Researcher: The target is a zinc ribbon domain-containing protein from Actinomycetes, possibly just one domain of it: MTHRVYCSICGRRFHRRTKTRRHVSYKFWWCETATRGKGNPCHAPQVRETELRRAITCVLDLGEWENDAVLEQVRTITISPNRQAVVTLEDGRVHTITLGEEN

The starting binder is a nanobody, numbered sequentially rather than by an antibody scheme: QVQLVESGGGLVQAGDSLRLSCAASGRSSSPYFDGWFRQALGKEREFVAVILDFNGHTYYTDSVKGRFTISRDNAKNTVYLQMNSLKPEDTAVYYCARLDVTGVHNYRYASDYSYWGQGTQVTVSS

Predicted complex (target, then binder):
């Protein structure tokens, strides 16, 4: 998924990062512009990998995350500041879905 | 409401270039795709190209890849179709359209687009 998740404001990729909170480490995604700048000019949400996987699994009507099925079917995901995601599939289908909160 | 007005069509010879414009008035609060469809005489309207409003990603039907380029000027709220190396098979009425992504749609299907222009004729003589 590293080259398929984009920011709706600047068009740059989201990057996968690790965050430690209350002694627990987890993966999250955040706009390249936000991760490399002194602020968050895109107002990009941080998205937990678990929530991103849940949304994609739902769009694909899968029982669980299956990496090969996702890579075969998902073309792009574009994430907006209001946590909406536009998922574009290889067959031309387009889905709008709301991502869960970062917490 | 969104209104779309195409311009730039005409009669050209094979190998020539044309640039179509689609001026949009109005805005959507939802994500949207702007696209071009074409309809040749006696045929159904077919997908040509599409561009996403905010990240500029583009998709094309296979027969125009490498020859046609869709682009958008957000300041002018205008979408363009640059058509190079035109062939007689490209002869059609070209329509611009907008798909508001409010749920599940397919950008290749004309029926999923909410707003349409009136079309501009492109004729490519052999």
């Amino acid at each position: 998924m590293t080259h398929r998740v984009y920011c709706s404001i600047c068009g740059r990729r989201f990057h996968r990062r690790t965050k430690t909170r209350r002694h627990v480490s987890y993966k999250f995604w955040w706009c390249e512009t936000a991760t490399r700048g002194k602020g968050n000019p895109c107002h990009a949400p941080q998205v937990r990998e678990t929530e991103l996987r849940r949304a994609i699994t739902c769009v694909l009507d899968l029982g669980e995350w299956e990496n090969d099925a996702v890579l075969e079917q998902v073309r792009t995901i574009t994430i907006s500041p209001n946590r909406q995601a536009v998922v574009t599939l290889e067959d031309g289908r387009v889905h709008t879905i709301t991502l869960g909160e970062e917490n | 409401q969104v209104q779309l007005v195409e311009s730039g069509g005409g009669l050209v010879q094979a190998g020539d270039s044309l640039r179509l414009s689609c001026a949009a008035s109005g805005r959507s609060s939802s994500p949207y795709f702007d696209g071009w469809f074409r309809q040749a005489l006696g045929k159904e309207r077919e997908f040509v190209a599409v561009i996403l409003d905010f990240n500029g990603h583009t998709y094309y039907t296979d027969s125009v890849k490498g020859r046609f380029t869709i682009s958008r000027d957000n300041a002018k709220n205008t979408v363009y179709l640059q058509m190079n190396s035109l062939k007689p098979e490209d002869t059609a009425v070209y329509y611009c359209a907008r798909l508001d992504v409010t749920g599940v749609h397919n950008y290749r299907y004309a029926s999923d687009y909410s707003y349409w222009g009136q079309g501009t004729q492109v004729t490519v003589s052999s």

Where is the site?

Modeller: Mainly on the target's strands, at Y6, R75, T76, T78, V86, T88 and G92 through T96, plus loop residues S8 and D91. All structures and outcomes here are computed, without experimental backing. The starting design, our first baseline, has no reliable pose.

Researcher: Then CDR2's F54 has no known partner. Is the F54->S variant predicted to hold on as well?

Modeller: No, less well. The pose stays uncertain, so contacts cannot explain why.

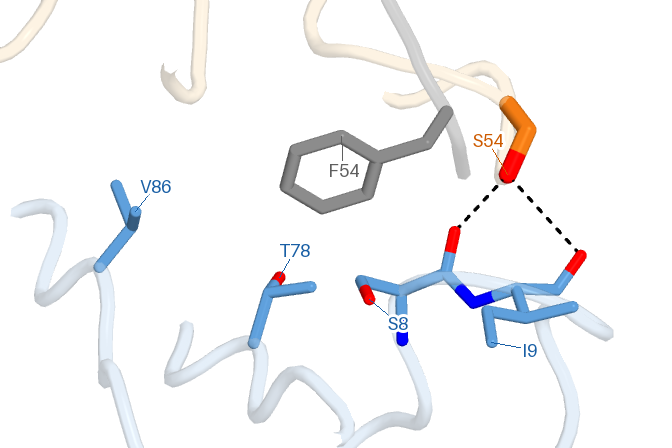
F54->S near target S8, I9, T78 and V86, with old side chains gray, new ones orange and target residues blue. Only one of the repeated predictions is pictured each time, with dashes for its possible hydrogen bonds; the text goes by what most predictions agree on, which may be fewer bonds.

Researcher: Do F54->T and CDR1's F33->N, both without known partners, leave predicted affinity intact?

Modeller: No, it drops. Two aromatic rings go at once, and no dependable pose shows which matters.

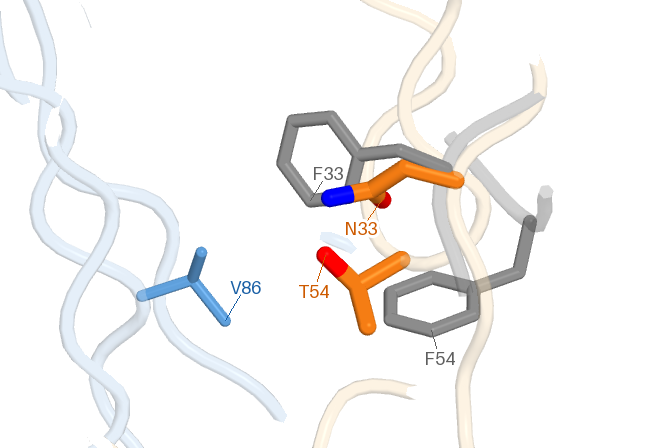
F54->T and F33->N with target V86.

Researcher: What happens with F33->Y and CDR3's V104->T, again without established contacts?

Modeller: Predicted affinity falls. Both add a hydroxyl, but the docking is too uncertain to interpret.

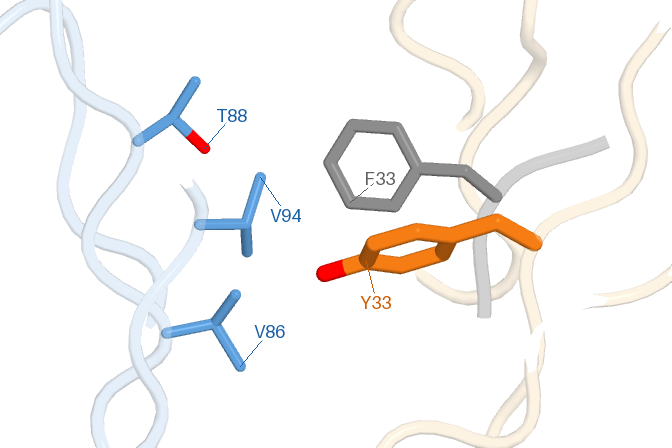
F33->Y with target V86, T88 and V94.

Researcher: Does pairing F33->Y with P31->F, at another unplaced CDR1 residue, preserve the modelled hold?

Modeller: No, it weakens, still without a trustworthy pose. The starting design remains the baseline.

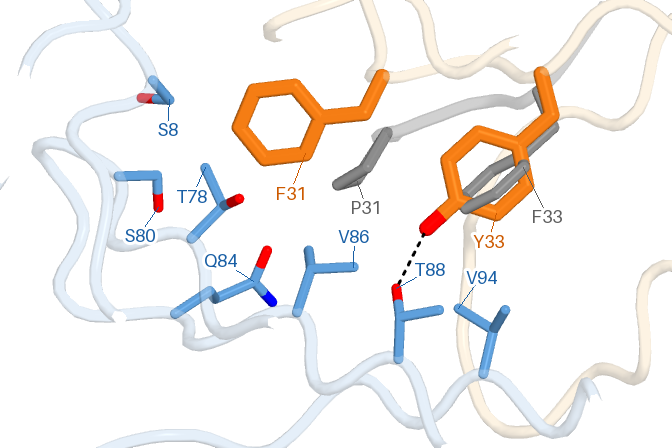
P31->F and F33->Y near target S8, T78, V86 and V94.

Researcher: Do Y59->W in CDR2 and R108->L in CDR3, also without known partners, leave affinity intact?

Modeller: Predicted affinity actually increases, and a credible pose appears. W59 rests against target R75 and E90, and L108 against G92. A broad indole suits arginine's flat end, and losing R108 may ease repulsion from this arginine-rich target. Either could be responsible, and both enter the baseline.

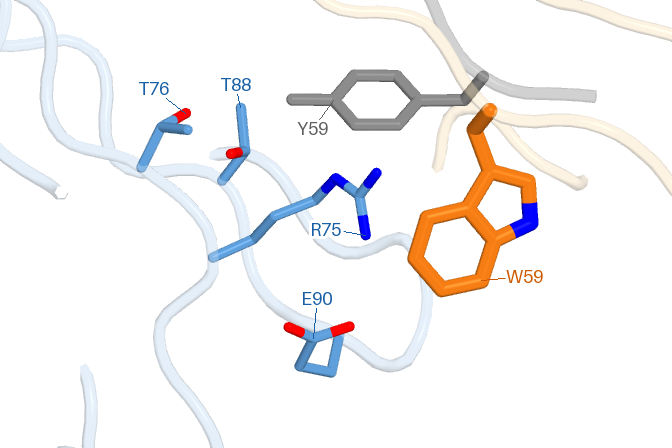
Y59->W with target R75, T76, T88 and E90.

Researcher: Now binder F33 touches target V94, and G103 in CDR3 hydrogen-bonds with T96, backbone to backbone. What do F33->L and G103->F do?

Modeller: Predicted affinity holds steady. Both contacts survive, plausibly because leucine is still hydrophobic and the backbone bond needs no particular side chain. The baseline stays.

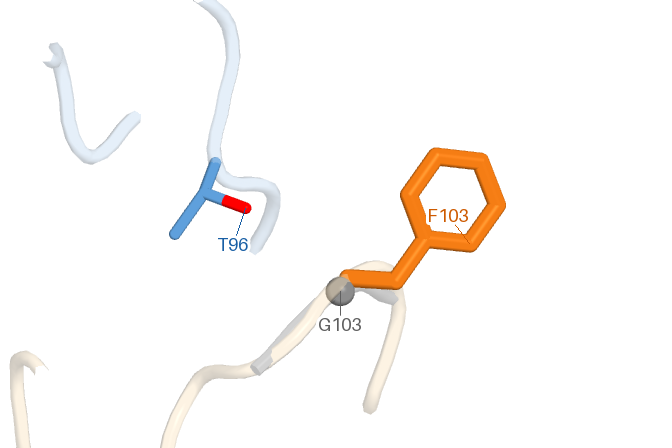
G103->F with target T96.

Researcher: In CDR3, V101 touches target V94, and G103 pairs with T96. Does the V101->P, G103->H variant hold on as well?

Modeller: About as well, by prediction. P101 meets target V86 instead, and H103 keeps the backbone bond, so position 103 appears tolerant. Neither is kept.

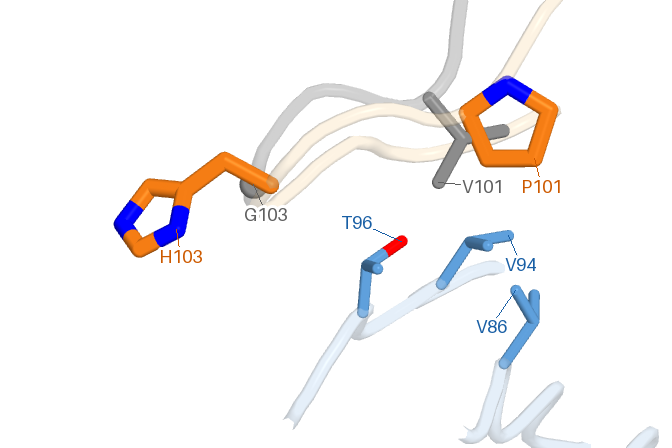
V101->P and G103->H with target V86, V94 and T96.

Researcher: CDR2's L52 has no consistent partner, while CDR3's H105 pairs with target V94's backbone. Do L52->F and H105->S leave affinity intact?

Modeller: It is predicted to increase. F52 reaches target V86, and S105 keeps the pairing. The larger ring may cover hydrophobic surface better, though neither replacement is isolated. This becomes the baseline.

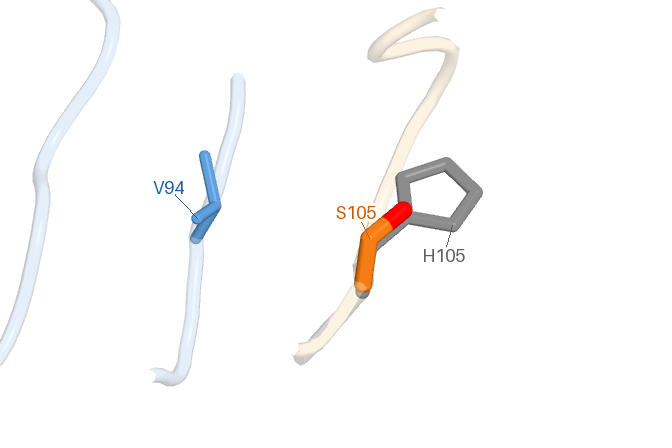
H105->S with target V94.

Researcher: Binder W59 leans on target R75, and S105 bonds with V94. What happens with W59->Y and S105->H?

Modeller: Predicted affinity falls and the pose becomes unreliable. H105 was compatible with a clear pose earlier, which casts suspicion on losing tryptophan without proving it.

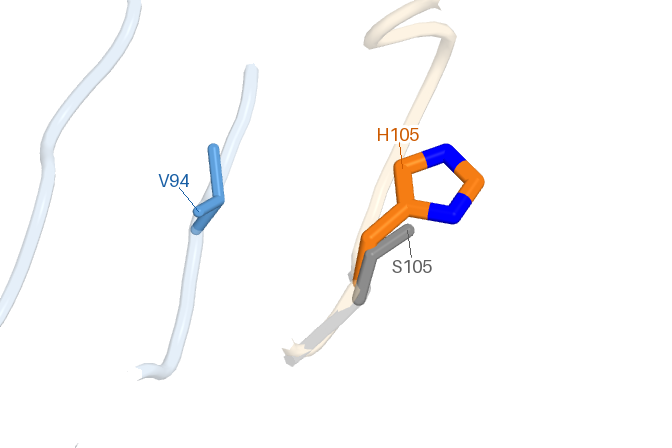
S105->H with target V94.

Researcher: Binder P31 touches target V86. CDR3's Y107 touches G92 and V94 and pairs with G92's backbone. Does the P31->S, Y107->G variant hold on as well?

Modeller: No, the predicted hold is far weaker, with no settled pose. Losing proline's rigidity and exchanging a ring for flexible glycine could loosen both loops.

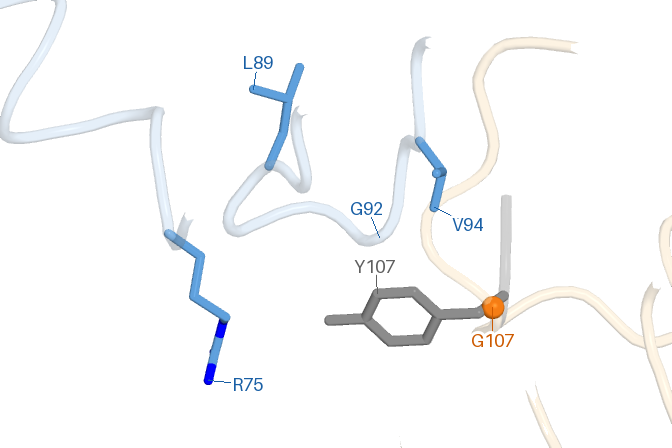
Y107->G on the earlier pose, with target R75, L89, G92 and V94.

Researcher: With P31 against target V86 and V104 against H95, do P31->R and V104->I leave affinity intact?

Modeller: No, predicted affinity drops. I104 still meets H95, but R31 only grazes target S8. A long, charged side chain probably substitutes poorly for proline beside valine.

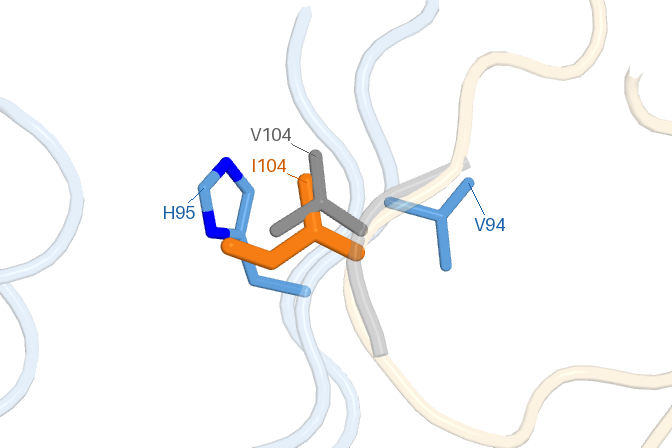
V104->I with target V94 and H95.

Researcher: CDR3's L99 makes no lasting target contact. What happens with L99->E?

Modeller: Predicted affinity rises sharply, giving a new baseline. E99 has no steady partner either. Binder F52 moves from target V86 to T88 and V94, and P31 gains T96, while F54 leaves S8 and Y107 leaves V94. The effect looks indirect, perhaps through loop shape or overall charge, but the contacts do not settle it.

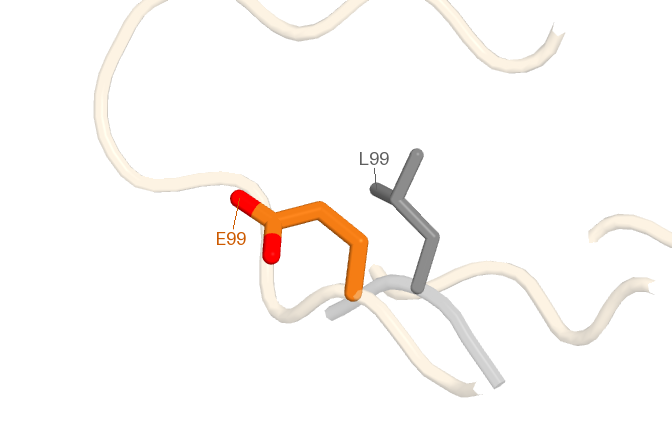
L99->E, with no target residue close enough to draw.

Researcher: Binder F54 now covers target T78, V86, T88 and V94. Does the F54->Y variant hold on as well?

Modeller: No, it is predicted to hold far less well, and the pose turns uncertain. This patch of valines and threonine methyl groups may not accommodate a hydroxyl. Serine also did worse here, consistent with a preference for a nonpolar ring.

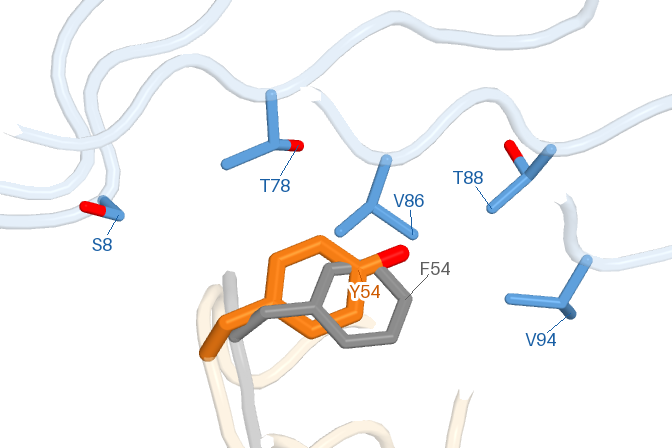
F54->Y on the earlier pose, with target S8, T78, V86, T88 and V94.

Researcher: Binder F52 lies against target T88 and V94. Does F52->V leave affinity intact?

Modeller: No, predicted affinity drops steeply. V52 keeps no regular contact, and binder F54 loses target T88, although W59 gains it. Valine is hydrophobic but probably too short.

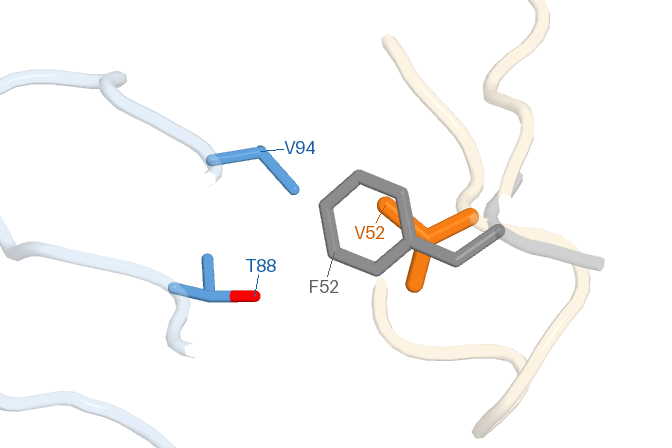
F52->V with target T88 and V94.

Researcher: Binder G103 bonds to target T96 through its backbone, while CDR3's Y109 has no stable partner. What do G103->L and Y109->N do?

Modeller: Predicted affinity rises, and both join the baseline. L103 keeps the bonds and adds contact with target H95, while binder V101 loses V94 and T96. Leucine's extra surface may help, but N109, though still without a partner, could contribute too.

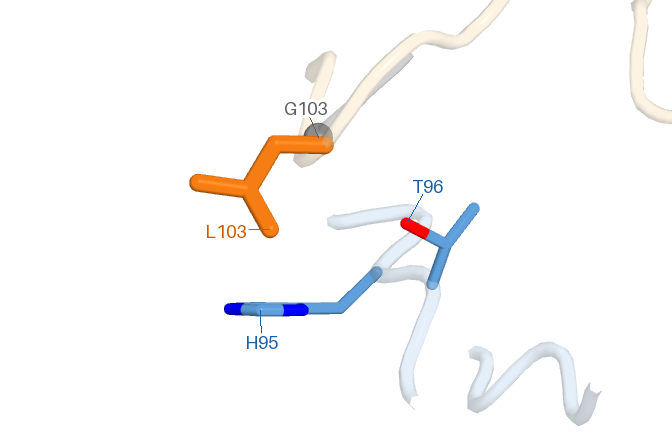
G103->L with target H95 and T96.

Researcher: Binder P31 touches target V86 and T96, and F33 touches V94. Does the P31->R, F33->Y variant hold on as well?

Modeller: No, the modelled hold is much weaker. Y33 retains V94, but R31 merely brushes S8, S80 and V86. Binder F52 also loses V94, and L103 loses H95 and a bond to T96. The added bulk and polarity may disturb neighbouring contacts.

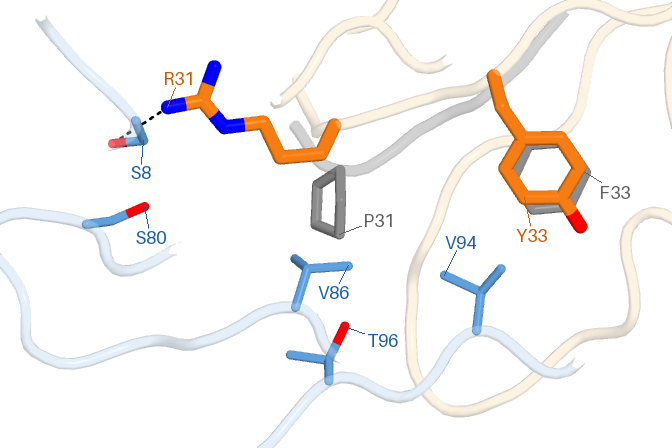
P31->R and F33->Y with target S8, S80, V86, V94 and T96.

Researcher: What happens when F52->N replaces the ring resting on target T88 and V94?

Modeller: Predicted affinity falls sharply. N52 finds no lasting partner and the pose shifts, pulling binder P31 and F54 off target V86. As with valine, a smaller side chain seems unable to stand in for the ring.

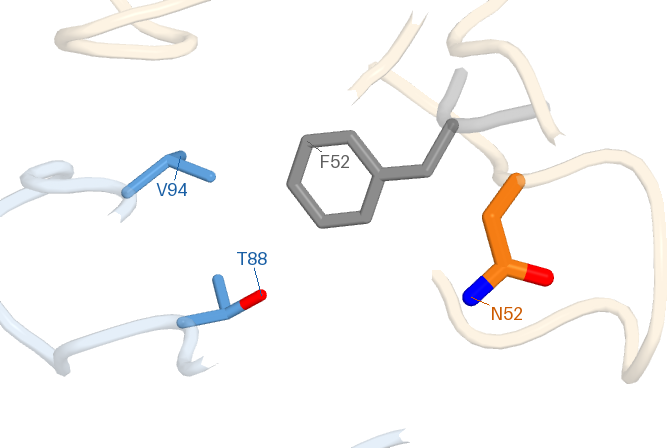
F52->N with target T88 and V94.

Researcher: Which design comes out best?

Modeller: The one carrying L52->F, Y59->W, L99->E, G103->L, H105->S, R108->L and Y109->N. Its modelled interface is confident, and it is predicted to bind far better than the start: QVQLVESGGGLVQAGDSLRLSCAASGRSSSPYFDGWFRQALGKEREFVAVIFDFNGHTWYTDSVKGRFTISRDNAKNTVYLQMNSLKPEDTAVYYCAREDVTLVSNYLNASDYSYWGQGTQVTVSS

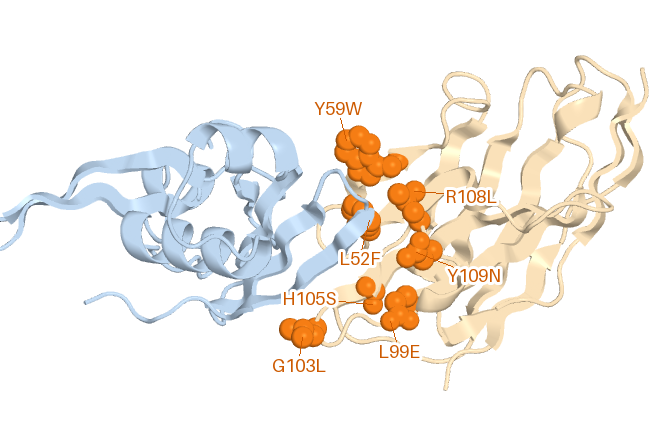
The final complex, with the target pale blue, the binder pale orange and the changed side chains as orange spheres.

Researcher: What does this target want from a binder?

Modeller: The predictions favor nonpolar cover over target T78, V86, T88 and V94, supplied by binder F52 and F54 and flanked by P31 and F33. They also favor tryptophan at binder position 59 against target R75, and glutamate at 99, outside the contact surface.

CDR3 pairs like an extra strand, joining the backbones of binder L103, S105 and Y107 to target T96, V94 and G92. Side chains can vary at 103 and 105, while the best design sets L103 and V104 against target H95, L108 against G92, and hydrogen-bonds Y107 to R75.

The predictions argue most clearly against shrinking binder F52 or adding a hydroxyl to F54. Replacing P31, putting tyrosine at 33 and removing Y107's ring also look unfavorable, though each appears only alongside another replacement.